Mutations in a minibinder against an ANTAR domain-containing protein

The target was an ANTAR domain-containing protein from Actinomycetes.

Target sequence: MTTSRVPRHSPDGTRDDADARLEQENAQLRHAVNSHATVDQAIGVLTAIHQLPTAVGFDVLREVSQHTNTKLHTVAETVIAWALGQPLPEPVGQELDAAVQRRSHQQDATG

Starting binder sequence: PSEEVKIFLRKHKKEVKEALRLAKKIGKSGGKDEKAKKEFAAVLDGNEDVYIFIKDLPIGPARSEEDIAENFVEEVPDSMVEMMEEVLQ

The predicted pose of the binder on its target:
Amino acid sequence: MTTSRVPRHSPDGTRDDADARLEQENAQLRHAVNSHATVDQAIGVLTAIHQLPTAVGFDVLREVSQHTNTKLHTVAETVIAWALGQPLPEPVGQELDAAVQRRSHQQDATG
Amino acid sequence: PSEEVKIFLRKHKKEVKEALRLAKKIGKSGGKDEKAKKEFAAVLDGNEDVYIFIKDLPIGPARSEEDIAENFVEEVPDSMVEMMEEVLQ
Repeated sequence: MTTSRVPRHSPDGTRDDADARLEQENAQLRHAVNSHATVDQAIGVLTAIHQLPTAVGFDVLREVSQHTNTKLHTVAETVIAWALGQPLPEPVGQELDAAVQRRSHQQDATG
Repeated sequence: PSEEVKIFLRKHKKEVKEALRLAKKIGKSGGKDEKAKKEFAAVLDGNEDVYIFIKDLPIGPARSEEDIAENFVEEVPDSMVEMMEEVLQ
């Protein structure tokens, strides 16, 4: 007796959906592995503009990311775009200035 | 996974395996294992490359490394964790 009168809808693209998900997950892993280059470029921008040591530049990006609740990669891309002439969005701009000023003051005071 | 992903995971095998172990421990506790969250945060704090990698996985932004642990447990697909574990066998 067949009781499966209600069709179990499998999406027509079930195989395509699984392939797309796997490809997306592989791309996401690759992106996460390669984010270091973007972060390094943003550190280079901060080093050039604010004359900060590279380790300090990373800490600035980390603080901005956490305080604005924005992904680190996105903060780094925003800093790079700003160096290329794009506007610096408001919550990132204020937090960047604060993080830089806090560390420039500490750097001068360290004896 | 691509070769560059495999190379990265194997380079940081110890830290990545520990982060995955702690994430499973946090998940089994329903997010209540505060010690495991602090240990997860310590893994990130000790390795900038792993910090950058974990932060750019498909998880939401976070206000602290302990919040990163919660987001990781809730948002990283099981299939992605299995891919990383297979590489690190």

All structures and binding outcomes were computed predictions, and none was measured experimentally.

(1) The first candidate carried the binder mutations E4D+L57N+P77V. E4, in helix 1, lay against target R30 and hydrogen-bonded to N34. In the binder's loops, the L57 backbone bonded to target K71, and P77 rested on target E25. The mutations severely compromised predicted affinity, and the starting design remained the baseline. No reliable bound arrangement emerged, so contacts could not explain the loss.

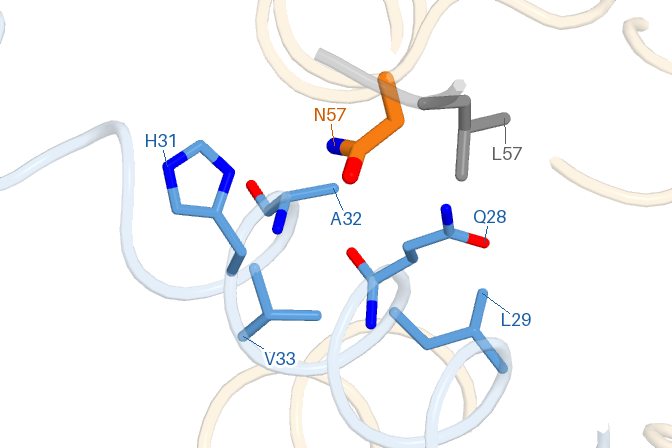
L57N is overlaid on the starting pose near target Q28, L29 and A32, with the old side chain gray, the new one orange and target residues blue. Here and below, any dashes link polar atoms that lie close in one sampled model; the text follows the consensus of the predictions, so the two can differ.

(2) P1M+D45E altered the binder's N-terminal proline, which grazed target N26, and a helix 2 aspartate that formed a salt bridge with target R62. With these mutations, contact with the target was predicted to strengthen, and the candidate became the baseline. M1 brushed target N26 and L29, while E45 kept only marginal contact with target R62. Elsewhere, the binder's K55 backbone gained a hydrogen bond to target K71, and binder R63 bonded to the backbone of target Q66 and H67. The benefit may have come from these indirect adjustments.

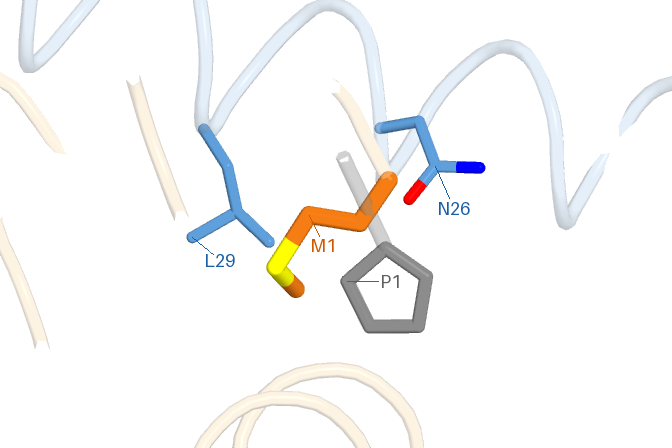
P1M is shown beside target N26 and L29.

(3) E4L+E65P replaced E4, which lay against target R30, and E65 of helix 4, which formed a salt bridge with target R62 and a hydrogen bond with Q66. The modelled interface was far less stable, and the baseline was kept. The binder could not be placed with confidence. Proline lacks the carboxylate behind the E65 interactions and can disturb a helix, although its effect could not be separated from that of E4L.

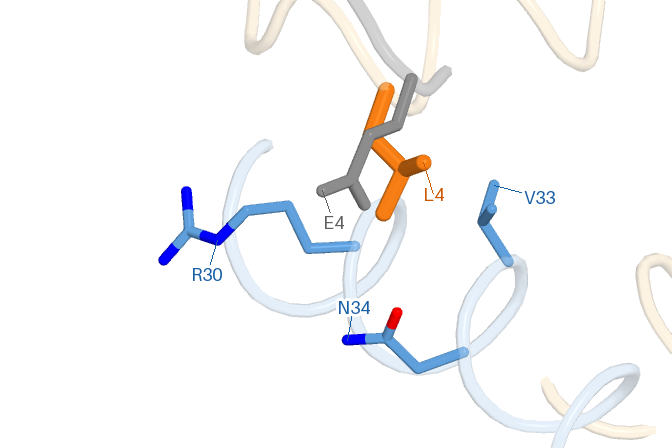
E4L is shown with target R30, V33 and N34.

(4) R63Q+S79W+M83F changed a loop and helix 5. R63 had bonded to the backbone of target Q66 and H67 and leaned on N69. S79 had hydrogen-bonded to target E25, and M83 had touched target L22 and E25. The mutations sharply reduced predicted affinity and were not retained. No dependable complex was obtained. The aromatic rings may have crowded the face of helix 5 that met the target, and glutamine may have lacked the reach of arginine.

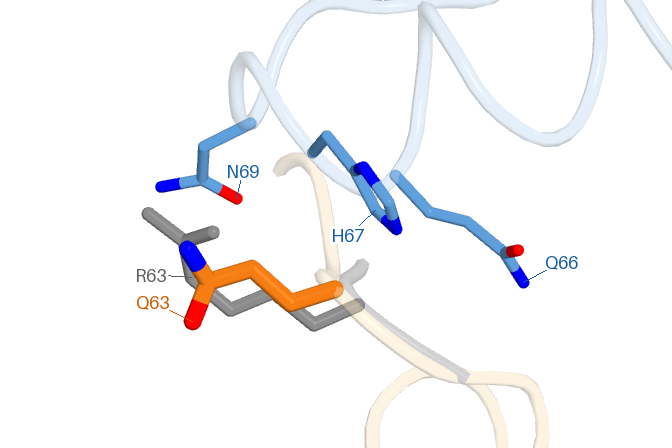
R63Q is shown with target Q66, H67 and N69.

(5) E4K+P77K put lysines where E4 had contacted target R30 and P77 had contacted target E25. When they were applied, binding was predicted to weaken greatly, leaving the baseline in place. The model found no convincing binding mode. K4 might have been repelled by target R30, and any attraction between K77 and target E25 was apparently insufficient to preserve the complex.

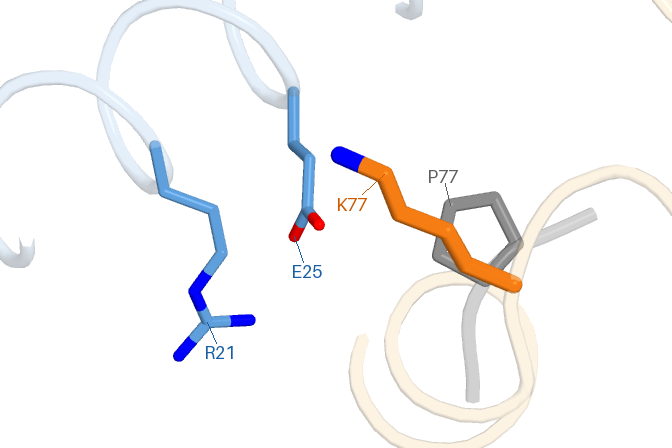
P77K is overlaid on the baseline pose beside target R21 and E25.

(6) S2E+P58N involved two loop residues: S2, at the fringe of target R30, and P58, seated against target Q28. The computed interface was less stable, and the pair was dropped. E2 formed a salt bridge with target R30, but N58 left target Q28 and only skimmed K71. Binder Y51 gained a hydrogen bond to target Q66, and binder I52 and D56 gained contacts with target L72. However, binder K55, L57 and I59 all lost their backbone bonds to target K71. The rigid proline may have held this segment in shape, with a value that the new contacts did not offset.

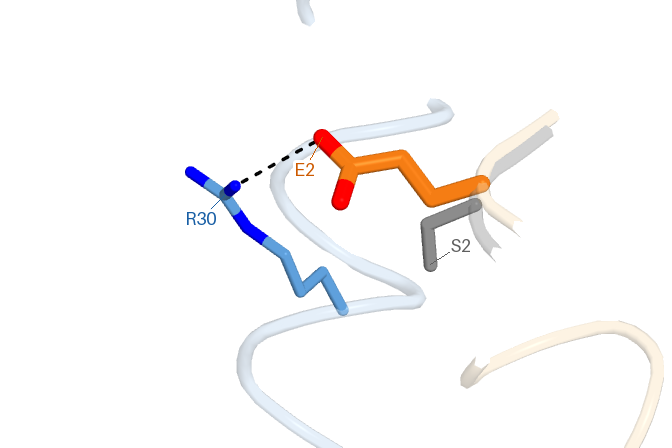
S2E is shown next to target R30.

(7) E4Y+S79Y+M80H introduced rings into helices 1 and 5. E4 had rested on target R30, S79 had bonded to target E25, and M80 had lain across target E25, Q28 and L29. The mutations strongly compromised predicted affinity, so the baseline stood. No trustworthy pose was available for inspection. Rigid rings may have fitted the target helix less readily than a small serine and a flexible methionine.

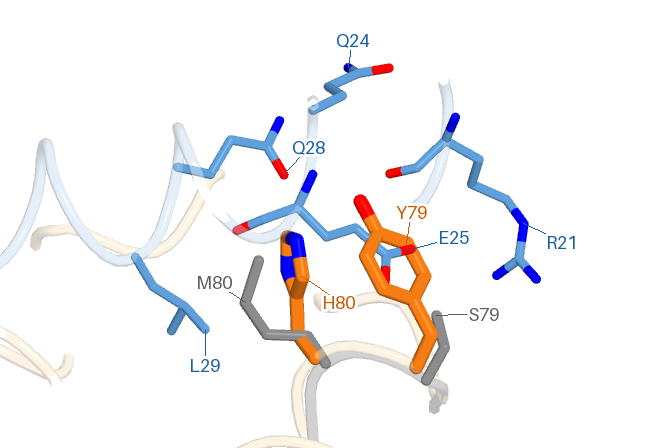
S79Y+M80H is overlaid on the baseline pose near target R21, E25, Q28 and L29.

(8) E48W+I52D+P61N altered helix 3 and the following loop. E48 had touched target F58, I52 had nestled among target S35, H36, V39 and F58, and P61 had lain along target N69, T70 and K71. Contact was predicted to weaken markedly, and the baseline was unchanged. The binder's placement became uncertain. Burying an aspartate in the largely nonpolar site of I52 was a likely cost, though the other mutations may have contributed.

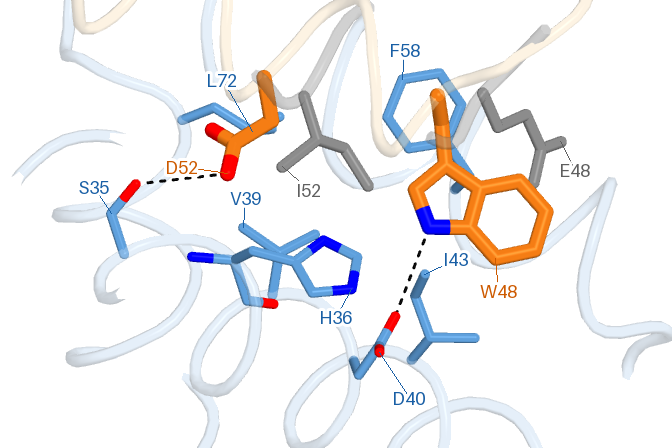
E48W+I52D is shown with target S35, H36, V39, D40 and F58.

(9) I52F+S79A enlarged the side chain held among target S35, H36, V39 and F58, and removed the hydroxyl from the serine that bonded to target E25. The predicted interface was much less stable, and neither mutation was kept. No well-defined complex resulted. Phenylalanine preserved hydrophobicity but may have been too bulky, and loss of the serine's hydrogen bond offered another explanation.

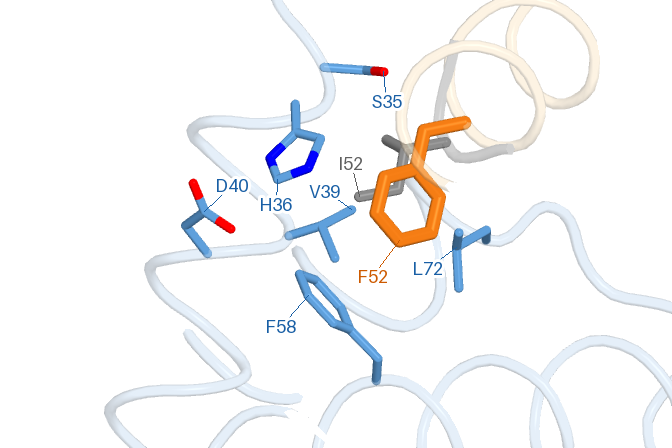
I52F is shown among target S35, H36, V39 and F58.

(10) I52F+R63T+E65D combined the same phenylalanine with shorter replacements for R63, which contacted target Q66, H67 and N69, and E65, which bonded to target R62 and Q66. The mutations greatly lowered predicted affinity and were discarded. Again, no bound position could be assigned reliably. Because S79 was intact here, suspicion of I52F grew, although T63 and D65 may also have fallen short of their partners.

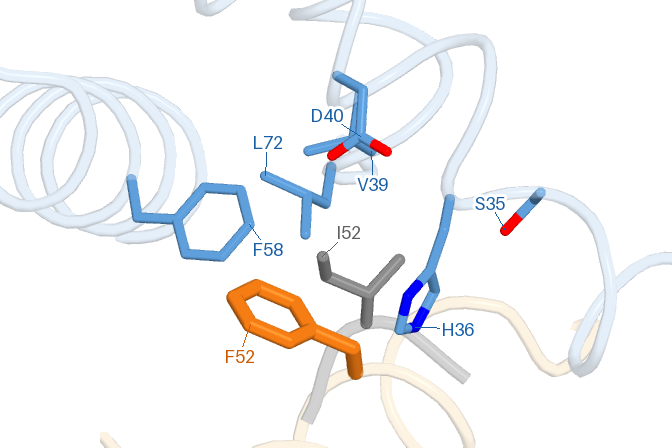
I52F is shown with target H36, V39, F58 and L72.

(11) Y51M+I52W changed neighbors in helix 3. Y51 had lain against target F58, R62 and L72, and I52 against target S35, H36, V39 and F58. With both applied, binding was expected to weaken drastically, and the baseline held. The prediction gave no credible arrangement. Every candidate replacing I52 had fared badly, consistent with a site suited to a medium-sized aliphatic group, but none had changed it alone.

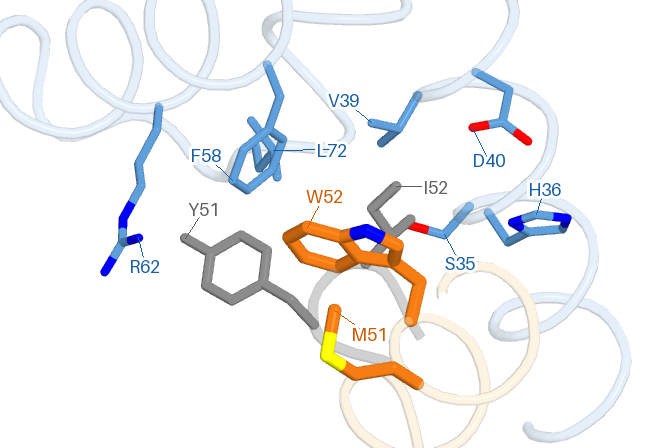
Y51M+I52W is shown with target H36, V39, F58, R62 and L72.

(12) R21K+D49E+R63K preserved each charge. Binder R21, in helix 1, had no persistent target contact. D49, in helix 3, hydrogen-bonded to target H36 and lay near the like-charged D40, while R63 bonded to the backbone of target Q66 and H67 and touched N69. The modelled interface was less stable, and the candidate was set aside. K21 still made no steady contact, E49 bonded to target H36 through its backbone, and K63 kept only the contact with target N69. The altered hydrogen bonding may have outweighed new packing of binder F8 on target H36 and binder M83 on target N26.

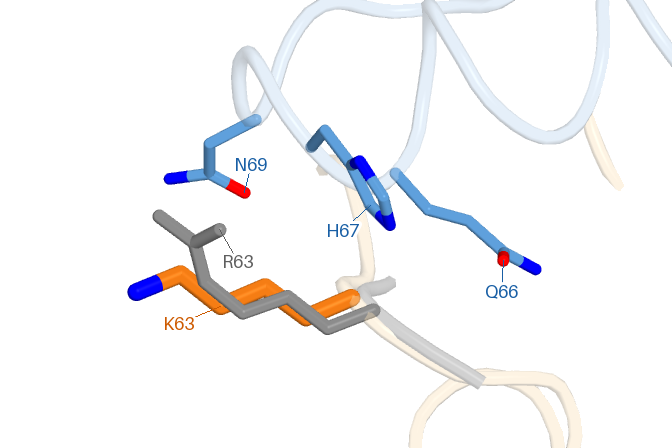
R63K is shown with target Q66, H67 and N69.

(13) E48K+K55D+R63K reversed two charges in helix 3 and again replaced the arginine that contacted target Q66, H67 and N69. E48 had rested on target F58, while K55 had touched target L72 and bonded through its backbone to K71. The mutations greatly boosted predicted affinity, and all three joined P1M+D45E in the baseline. K48 still lay on target F58. D55 kept the bond to target K71 and added a hydrogen bond to the backbone of L72. K63 retained only its packing on target N69, to which the binder's A62 backbone now bonded. A short carboxylate is well suited to accepting a bond from a backbone amide, and may also have been more welcome than lysine near target K71, but its contribution was not isolated.

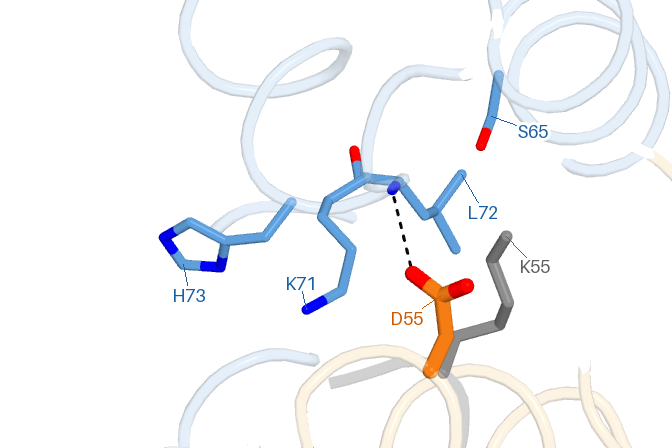
K55D is shown with target S65, K71, L72 and H73.

(14) K48P+D56E+K63R changed K48, on target F58, K63, on target N69, and D56 of helix 3, which hydrogen-bonded to target H31 and S35 and touched A32 and H73. Binding was predicted to persist essentially unchanged, and the baseline was retained. P48 still met target F58. E56 kept the bond to target H31 and the surrounding packing but lost the bond to S35, while R63 regained a bond to the backbone of target H67. These changes may have been individually minor or may have cancelled.

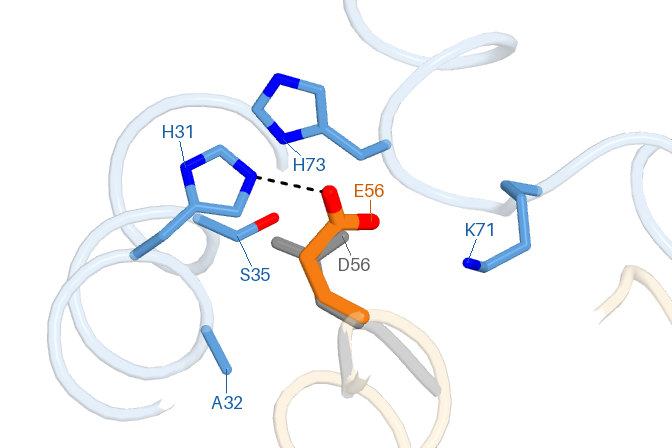
D56E is shown with target H31, A32, S35 and H73.

(15) F8Y+K48R+A62E altered F8 of helix 1, which lay on target V33, K48, which lay on target F58, and loop residue A62, whose backbone bonded to target N69. The computed interface was far less stable, and the mutations were not adopted. Y8 and R48 preserved their packing, and R48 added a salt bridge with target D40. E62 lost the backbone bond and only grazed target S65, Q66 and N69. Disturbance of this loop or an unsatisfied tyrosine hydroxyl may have been costly, though the contacts did not clearly explain so large a decline.

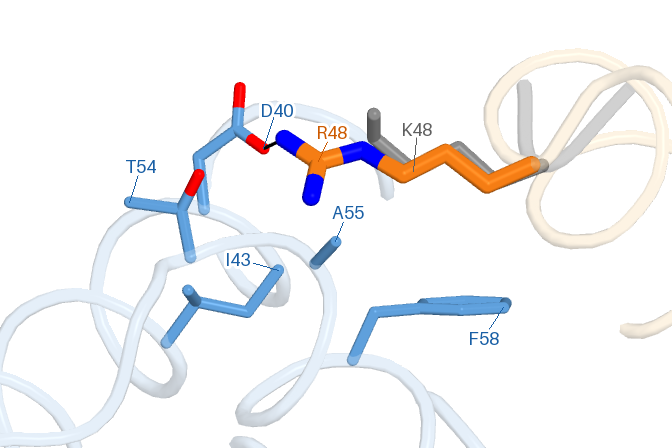
K48R is shown with target D40, I43 and F58.

(16) A42R+K48E+D56E changed A42 of helix 2, which had no lasting target contact, K48, on target F58, and D56, bonded to target H31 and S35. The mutations largely spared predicted affinity, and the baseline stayed. R42 made no steady contact, and E48 lay on target F58 near the like-charged D59. E56 again lost the bond to target S35, while binder D49 gained one to target H36. Since E48K here and R63K in candidate 14 were reversed with little net effect, K55D was, by inference, the likeliest source of the gain in candidate 13.

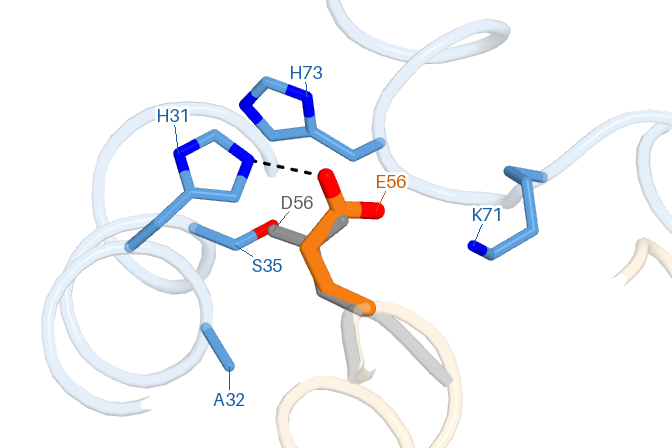
D56E is shown near target H31, S35, K71 and H73.

The best design overall was candidate 13, which carried P1M+D45E+E48K+K55D+R63K. Its interface was confidently modelled, and it was predicted to bind far better than the starting design.

Final binder sequence: MSEEVKIFLRKHKKEVKEALRLAKKIGKSGGKDEKAKKEFAAVLEGNKDVYIFIDDLPIGPAKSEEDIAENFVEEVPDSMVEMMEEVLQ

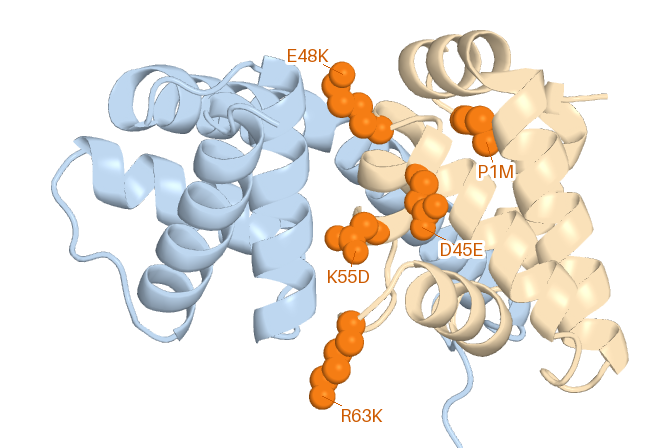
The final complex is shown with the target pale blue, the binder pale orange and the side chains that differ from the start as orange spheres.

The predictions favored an interface centered on binder helix 3 and the following loop. Aliphatic I52 sat among target S35, H36, V39 and F58, flanked by aromatic Y51 on target F58, R62 and L72 and aromatic F53 on target L29, A32 and V33. Aspartate appeared to suit binder position 55, where it reached the backbone of target L72. Either acidic residue was accommodated at position 56, and glutamate, lysine or proline at position 48. The backbones of binder residues 55, 57, 59 and 62 bonded to the target's N69–K71 loop, an arrangement probably supported by binder P58 and the small A62.

Around this center, the favored design kept E65 paired with target R62 and Q66, and E4, V5 and F8 along target L29–N34. It also kept the small, polar S79 beside target R21 and E25, and flexible methionines against target E25–L29. Although mutations were only tested in groups, the predictions argued against charged or aromatic residues at binder position 52, bulky rings on the contact face of helix 5, and replacement of E4 or E65. They also disfavored candidates that gained a salt bridge while losing backbone hydrogen bonds to the target loop.